The antibody Fv described here covers a patch of strands, loops and adjoining helix on a Leptospira protein containing a HicB-like antitoxin domain.

Target sequence: MISYPAILTEDKNEGGYTVEFPDLPGCITEGDTLEEALAFAKDALLLYLESIDSRKIKIPRPSERKGKNVFQIRPERKSGLRFS

Starting Fv: VH: QVQLLESGGKLVKPGGSLRLSCAASGFTFSGYRMIWIRQAPGKGLEWISYINKDGSRIIYADSLMGRFTISRDNAKNSLYLQMNSLRTEDTAVYYCARRNYYGTGATRVRGGRDHWGQGTLVTVSS VL: DIVMTQSPLSLPVTPGEPASISCRSSQSVLKSNGLNLLEWYLQKPGQSPQLLIYLASNRASGVPDRFSGSGSGTDFTLKISRVEAEDAGVYYCMQRRQTPNTFGGGTKVEIK

Predicted starting complex, target first:
């Protein structure tokens, strides 16, 4: 699967990071640490792409984005995080 | 499964102090943000305090005027609210709740569902 | 502080009929990422509140599909398509856009 750029922005109020995908409107998540936010980004990306694919919506191409707060995210079935 | 149980509510006189506890079970407590919310008898809900996972970020409602302190002990799966200089308007049922995460993925929804305790009644009366 | 105003304050409903509850915020709860940080809660008699709707329009796990949320920015609506007896209680909206988080005053839904 190809990767998409994600923008991680520190939440100065409650802490942690918010994640948004500039090419994927409404594909958004958050985490308390950079590591957690990146893991949740992988899960959010996968579920978003599966949802729009199942609805026969054309999957947007990844754009090119660069910056310290920009991360390349590949969709993965498992994020490595588990909740009870 | 997921359980939150508040304790420590009782009758106290104005100016007194009281410590509330919230015991957590059925989930990884240290992985969740926590909040305190109160409800005066016959009234609506009032958010009062937030604490993040490791206690490094804490926020209070301004109405508390510095009289309350939230804390957590992740080793004991417990959340606390120390209440000082109590007033009659602090009379309420106090709930602890686990803060949800937002996101488009099922993992964020799964990890972010709110669970509230049953509440503990604090009565401040002369 | 963001003030949350609900209407009506009391809503008697005949079983099987629809119900609609309005929530208005004094400031936008729409975040720049397109998310409305608005939740709906139900407090049944003698119980603690339970989450019904998050992000204005998403049903929480286990919430029946007769509940739906809509709106954006400052104006939000919770709808119940066919009210059942178990839906009686007080409904609250709540914003998470800024701290302190704030609740609406509540709407009491009564089954006639």
């Amino acid at each position: 699967m190809i990767s998409y750029p994600a923008i991680l922005t520190e939440d100065k109020n409650e802490g942690g990071y918010t994640v948004e995908f500039p090419d994927l409107p409404g594909c958004i998540t958050e985490g308390d640490t950079l590591e957690e936010a990146l893991a949740f980004a992988k899960d959010a990306l996968l579920l978003y792409l599966e949802s729009i694919d199942s609805r026969k919506i054309k999957i947007p191409r990844p754009s090119e984005r660069k910056g310290k707060n920009v991360f390349q995210i590949r969709p993965e079935r498992k994020s490595g995080l588990r909740f009870s | 499964q997921v359980q939150l149980l508040e304790s420590g509510g009782k009758l106290v006189k104005p100016g007194g102090s009281l410590r509330l506890s919230c015991a957590a079970s059925g989930f990884t407590f240290s992985g969740y943000r926590m909040i305190w919310i109160r409800q005066a008898p016959g009234k609506g809900l009032e958010w009062i305090s937030y604490i993040n996972k490791d206690g490094s970020r804490i926020i209070y409602a301004d109405s508390l005027m510095g009289r309350f302190t939230i804390s957590r002990d992740n080793a004991k799966n417990s959340l606390y609210l120390q209440m000082n200089s109590l007033r009659t308007e602090d009379t309420a049922v106090y709930y602890c709740a686990r803060r949800n995460y937002y996101g488009t993925g099922a993992t964020r929804v799964r990890g972010g569902r709110d669970h509230w305790g049953q509440g503990t009644l604090v009565t401040v009366s002369s | 502080d963001i003030v949350m105003t609900q209407s009506p304050l009391s809503l008697p409903v005949t079983p099987g009929e629809p119900a609609s509850i309005s929530c208005r915020s004094s400031q936008s709860v729409l975040k720049s990422n397109g998310l409305n940080l608005l939740e709906w809660y139900l407090q049944k008699p003698g119980q603690s509140p339970q989450l019904l709707i998050y992000l204005a329009s998403n049903r929480a796990s286990g919430v029946p599909d007769r509940f739906s949320g809509s709106g954006s920015g400052t104006d939000f609506t919770l709808k119940i398509s066919r009210v059942e007896a178990e839906d009686a209680g007080v409904y609250y909206c709540m914003q998470r856009r800024q701290t302190p988080n704030t609740f609406g005053g509540g709407t009491k839904v009564e089954i006639k």

The prefixes H: and L: mark the binder's heavy and light chains, each numbered sequentially, and unprefixed residues belong to the target. Every structure and every effect on binding is a computational prediction, not a measurement. Each step mutates the working design, the best so far, and only improvements are carried forward.

## Step 1: H:101 and H:110

Mutating H:tyrosine 101 to glutamine and H:arginine 110 to lysine leaves predicted binding about the same. The aromatic ring rests against Glu30, whereas glutamine only grazes Glu30 and Phe40. Neither residue at H:110 makes a steady contact. A new salt bridge from L:Arg96 to Glu30 may offset the lost packing.

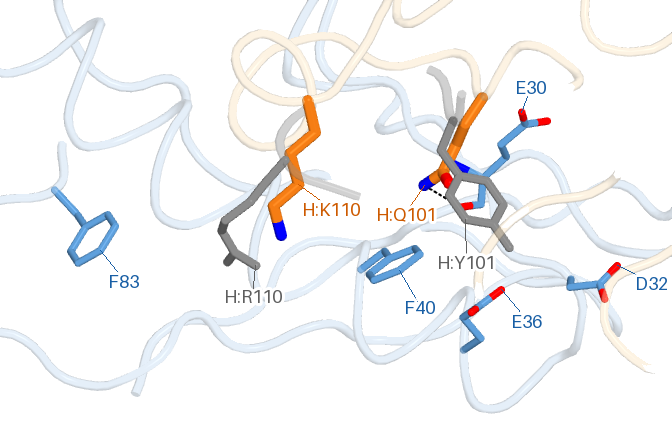
H:tyrosine 101 to glutamine and H:arginine 110 to lysine, with old side chains gray, new ones orange, and target residues including Glu30 and Phe40 blue. In every panel, a dashed line is a polar contact in that particular model; the description keeps to bonds found in a majority of the models.

## Step 2: H:101 and L:99

With H:tyrosine 101 to arginine and L:threonine 99 to histidine, predicted binding is weaker. The original residues pack against Glu30 and brush Asn13, respectively. The variant cannot be placed reliably, so contacts cannot explain the loss.

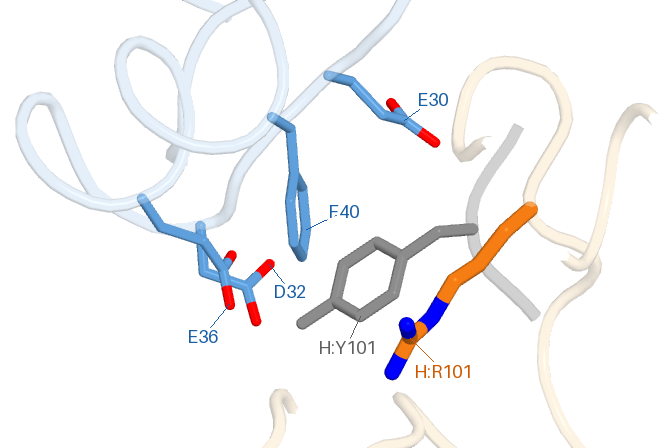
H:tyrosine 101 to arginine, with Glu30, Asp32, Glu36 and Phe40.

## Step 3: H:57 and H:107

Changing H:arginine 57 to threonine and H:threonine 107 to isoleucine has little predicted effect. The shorter H:Thr57 gives up a hydrogen bond to the Lys12 backbone and most packing against Glu14 and Gly15. H:107, previously disengaged, now just reaches Gly26 and Ile28.

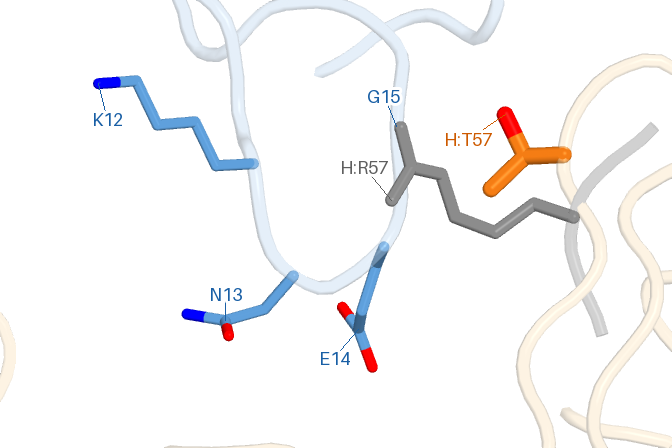
H:arginine 57 to threonine, with Lys12 through Gly15.

## Step 4: H:50 and H:107

Predicted binding holds level with H:tyrosine 50 to asparagine and H:threonine 107 to isoleucine. Asparagine loses the tyrosine's packing and hydrogen bond at Glu14, but H:Arg33 now bonds to that residue's backbone, perhaps compensating. The isoleucine again skims Gly26 and Ile28.

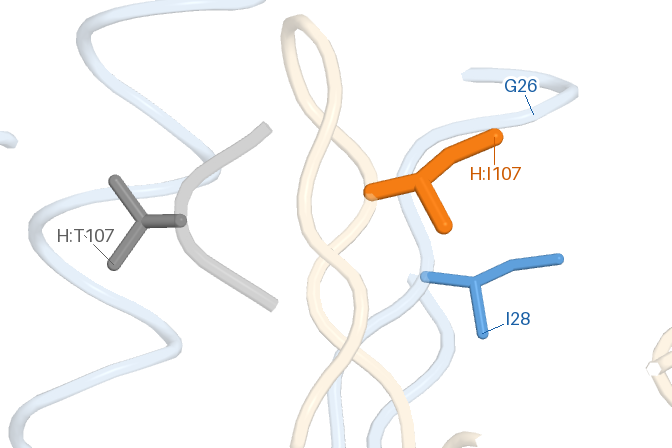
H:threonine 107 to isoleucine, with Gly26 and Ile28, the old binder overlaid on the new pose.

## Step 5: H:50 and H:108

Together, H:tyrosine 50 to arginine and H:arginine 108 to leucine scarcely alter predicted binding. H:Arg50 preserves the hydrogen bond to the Glu14 backbone. Leucine keeps the packing against Phe40, adds Phe83, and bonds through its backbone to Ile28, Thr29 and Glu30. These extra contacts bring no net advantage.

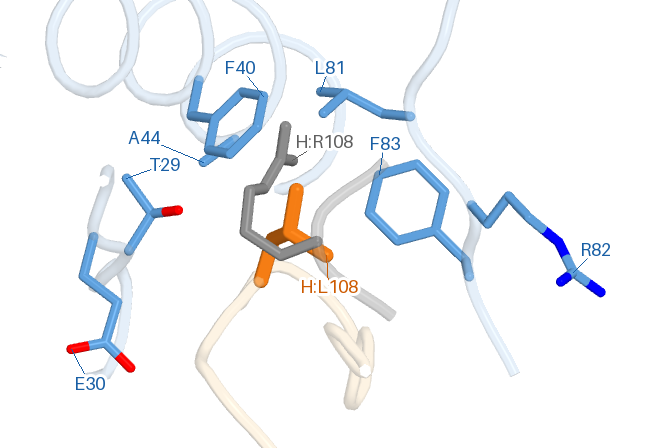
H:arginine 108 to leucine, with Thr29, Glu30, Phe40 and Phe83.

## Step 6: H:53 and H:102

Mutating H:lysine 53 to arginine and H:tyrosine 102 to histidine is predicted to boost binding, and both enter the working design. Arginine retains the lysine's salt bridges to Asp32 and Glu36, while H:102 has no steady contact before or after. Elsewhere, H:Ala106 settles against Asp43 and H:Val109 against Thr29 and Glu30, suggesting a better seated CDR-H3 loop.

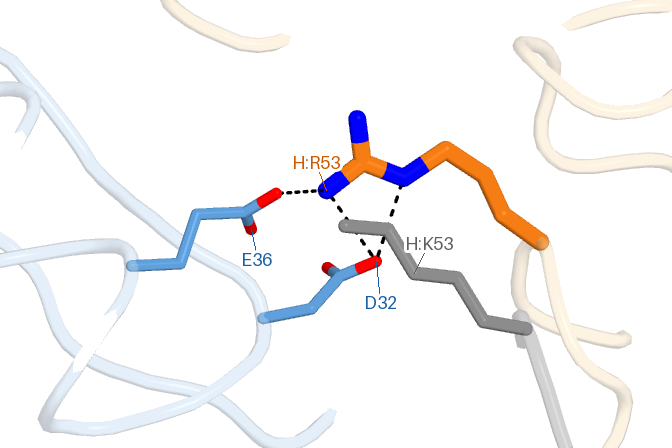
H:lysine 53 to arginine, with Asp32 and Glu36.

## Step 7: H:107 and L:99

The pair H:threonine 107 to valine and L:threonine 99 to aspartate is predicted to diminish binding. In the working design, H:Thr107 lies against Ala44 and L:Thr99 hydrogen-bonds to Asn13. An added carboxylate may suit this acidic surface poorly, but the variant's placement is too uncertain to tell.

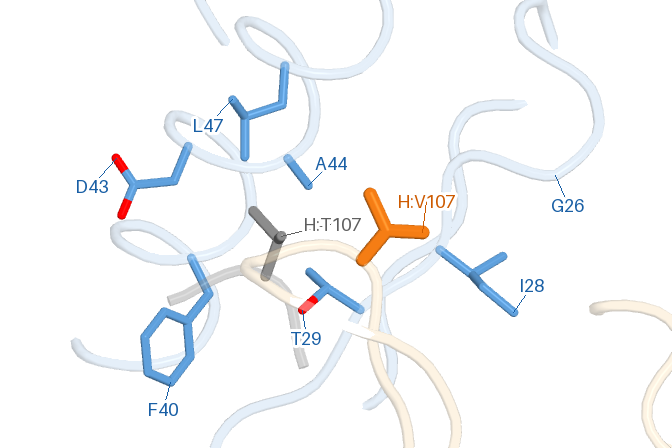
H:threonine 107 to valine, with Ile28, Phe40, Ala44 and Leu47.

## Step 8: H:33 and H:109

After H:arginine 33 to leucine and H:valine 109 to isoleucine, predicted binding is essentially unchanged. Leucine cannot keep the salt bridge to Asp32, but H:Arg110 switches there from Glu30, possibly covering the loss. Packing at H:109 shifts from Thr29 and Glu30 to Ile28 and Thr29.

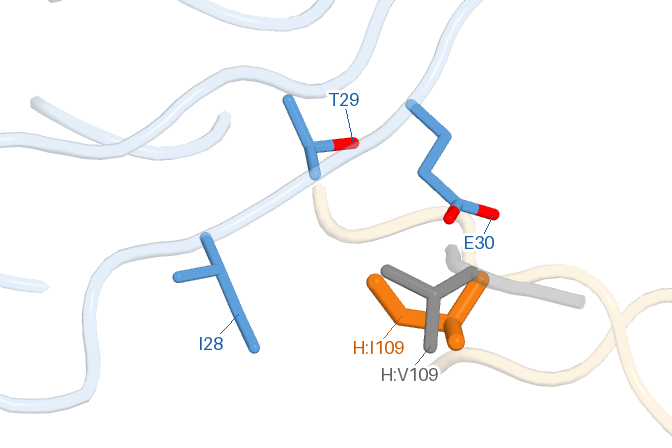
H:valine 109 to isoleucine, with Ile28, Thr29 and Glu30.

## Step 9: H:50 and L:98

Predicted binding is weaker with H:tyrosine 50 to leucine and L:glutamine 98 to arginine. Leucine hardly reaches Glu14, where the ring packs, and either residue at L:98 only brushes Asn13. H:Ile59 also loses its packing against Asn13, so a looser fit around this target loop may be responsible.

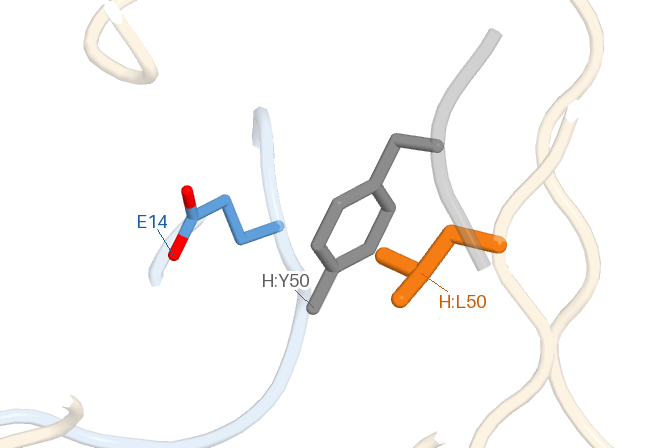
H:tyrosine 50 to leucine, with Glu14.

## Step 10: H:50 and L:31

Combining H:tyrosine 50 to lysine with L:lysine 31 to tyrosine makes predicted binding far weaker. The mutations remove a ring resting on Glu14 and a charge paired with Asp11. Either could matter, and no dependable pose emerges to distinguish them.

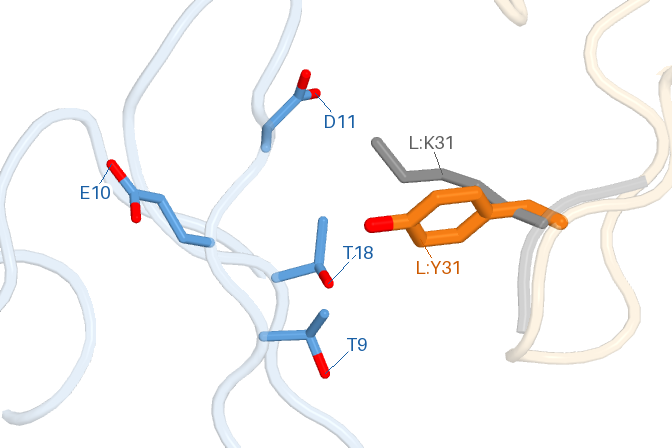
L:lysine 31 to tyrosine, with Asp11 and Thr18, the variant overlaid on the earlier pose.

## Step 11: H:103 and H:107

With H:glycine 103 to isoleucine and H:threonine 107 to isoleucine, predicted binding is stronger, and both are kept. H:107 moves from Ala44 to Ile28, a natural hydrophobic partner, and H:Ala106 from Asp43 to Tyr48. H:103 has no steady contact in either form, though replacing glycine may stiffen the loop. H:Ile107 brings no net gain in steps 3 and 4, so any benefit probably depends on context.

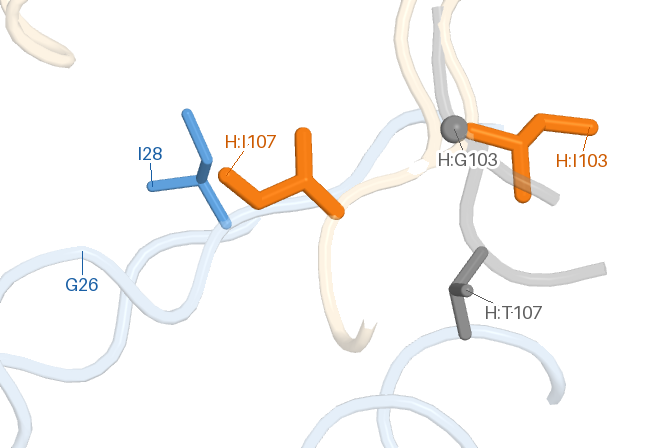
H:glycine 103 and H:threonine 107 to isoleucine, with Gly26 and Ile28, the old binder overlaid on the new pose.

## Step 12: H:59 and L:101

Changing H:isoleucine 59 to aspartate and L:asparagine 101 to serine is predicted to diminish binding. Aspartate gives up packing against Asn13 and sits at the edge of Glu14, where like charges may repel. Serine loses the asparagine's faint contact with Glu14.

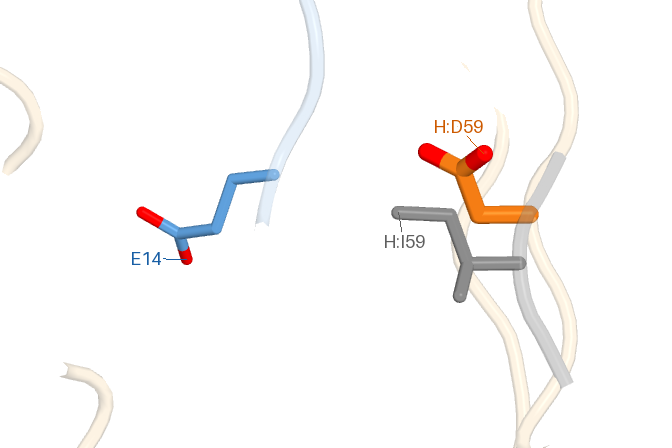
H:isoleucine 59 to aspartate, with Glu14, the old binder overlaid on the new pose.

## Step 13: H:99 and L:101

Predicted binding is stronger after H:arginine 99 to alanine and L:asparagine 101 to tyrosine, and both join the working design. Alanine surrenders a salt bridge to Glu14, which H:Arg33 takes over at the expense of Asp32. The tyrosine packs against Glu14 and hydrogen-bonds to it, where asparagine scarcely reaches. The gain may reflect this rearrangement around the glutamate.

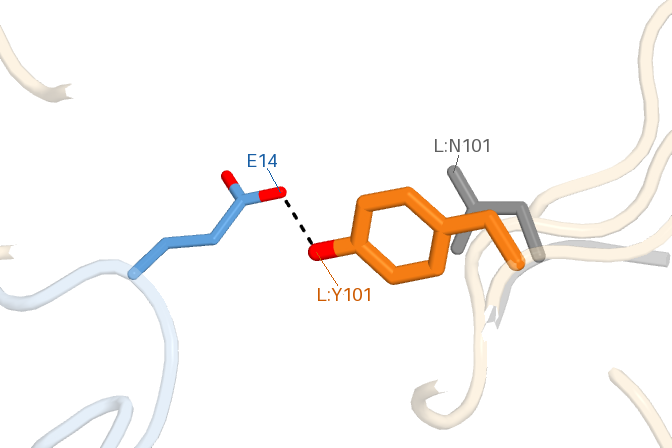
L:asparagine 101 to tyrosine, with Glu14.

## Step 14: H:50 and H:109

Mutating H:tyrosine 50 to lysine and H:valine 109 to histidine is predicted to diminish binding sharply. Lysine still lies against Glu14 but loses the bond to its backbone. Histidine abandons nearly all the valine's packing along Ile28, Thr29 and Glu30, perhaps because its polar ring fits that strand poorly.

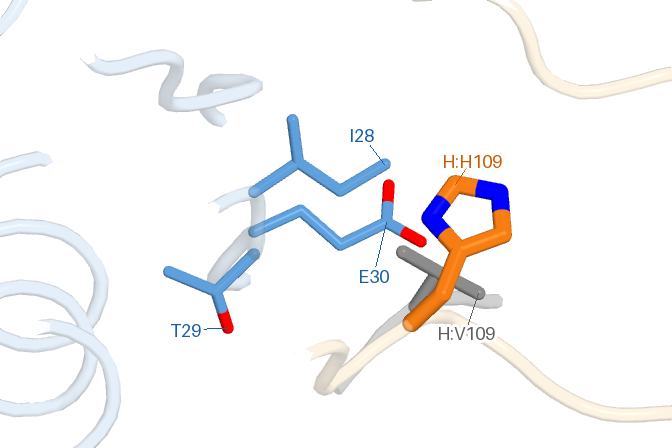
H:valine 109 to histidine, with Ile28, Thr29 and Glu30.

## Step 15: H:53 and L:101

Reverting H:arginine 53 to lysine and L:tyrosine 101 to asparagine leaves predicted binding similar, so the working design stands. Lysine makes the same contacts with Asp32 and Glu36, while asparagine largely releases Glu14. Neither H:Arg53 nor L:Tyr101 therefore seems essential to the earlier gains.

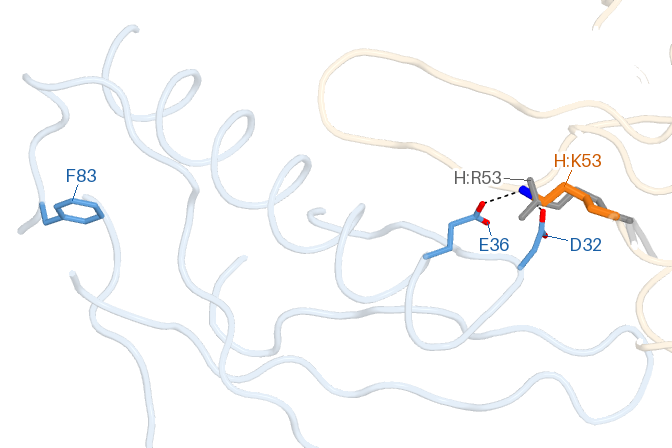
H:arginine 53 to lysine, with Asp32, Glu36 and Phe83.

## Step 16: H:52 and H:108

With H:asparagine 52 to arginine and H:arginine 108 to lysine, predicted binding is weaker. Lysine preserves the contacts with Thr29, Glu30 and Phe40. H:52 trades a glancing contact with Glu14 for a bond to the Asp32 backbone. Its new bulk may disturb CDR-H2, since H:Arg53 loses packing against Asp32 and H:Arg57 releases Glu10 and Asp11.

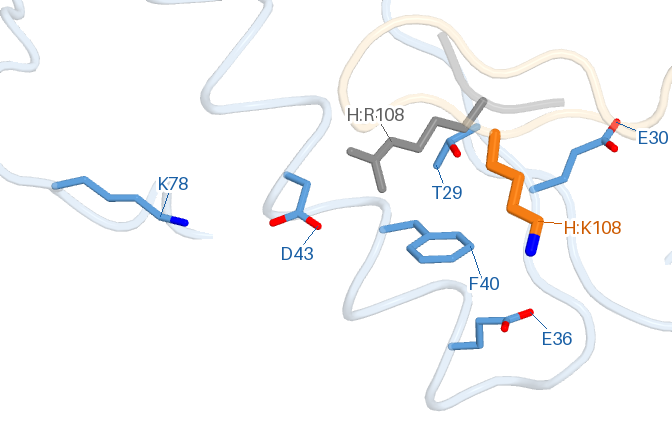
H:arginine 108 to lysine, with Thr29, Glu30 and Phe40.

## Step 17: H:108 and L:32

The pair H:arginine 108 to glutamate and L:serine 32 to threonine makes predicted binding much weaker. Glutamate keeps its backbone bonds to Thr29 and Glu30 but no longer packs against Phe40, while L:32 only grazes Glu20 in either form. Lost packing and negative charge near acidic residues are plausible causes.

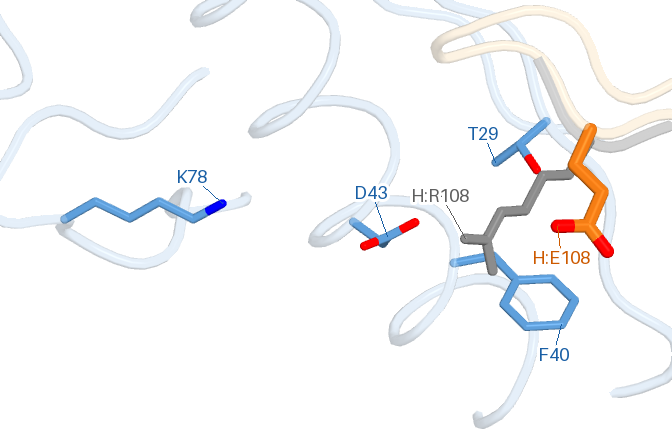
H:arginine 108 to glutamate, with Thr29, Phe40, Asp43 and Lys78.

## The resulting design

The best design is the one from step 13: VH: QVQLLESGGKLVKPGGSLRLSCAASGFTFSGYRMIWIRQAPGKGLEWISYINRDGSRIIYADSLMGRFTISRDNAKNSLYLQMNSLRTEDTAVYYCARANYHITGAIRVRGGRDHWGQGTLVTVSS VL: DIVMTQSPLSLPVTPGEPASISCRSSQSVLKSNGLNLLEWYLQKPGQSPQLLIYLASNRASGVPDRFSGSGSGTDFTLKISRVEAEDAGVYYCMQRRQTPYTFGGGTKVEIK

It carries H:Arg53, H:Ala99, H:His102, H:Ile103, H:Ile107 and L:Tyr101. Its predicted binding is far stronger than that of the starting Fv, although the modelled interface is only moderately confident.

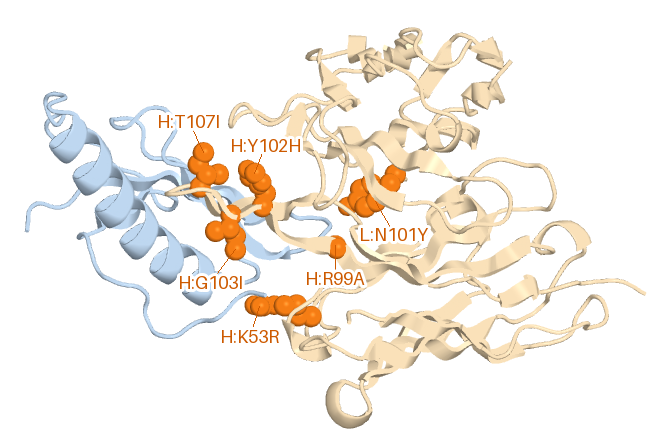
The whole complex, with the target pale blue, the binder pale orange and side chains that differ from the start as orange spheres.

## What the target wants

The predictions favor basic side chains facing the target's carboxylates. In the final model, H:Arg33 pairs with Glu14, H:Arg57 with Glu10, L:Lys31 with Glu30, and H:Arg110 with Asp11, Glu14 and Asp32. Either arginine or lysine serves at H:53, beside Asp32 and Glu36, and some individual bridges appear replaceable.

They also favor close packing. H:Tyr50, H:Ile59, L:Thr99 and L:Tyr101 enclose Asn13 and Glu14. A branched hydrophobic residue at H:109 follows the strand from Ile28 to Glu30, while H:108 bonds to that strand through its backbone and covers Phe40 with an aliphatic stretch, as arginine or leucine can. H:Ala106 meets Ala44 and Leu47, and H:Ile103 now reaches Phe83.

Because every step pairs two mutations, individual blame remains an inference. With that caution, the predictions disfavor acidic residues at H:59, H:108 and L:99, histidine at H:109, and arginine at H:52. Tyrosine is the safest choice at H:50, where asparagine and arginine appear tolerated, but leucine accompanies a predicted loss and lysine twice accompanies a large one.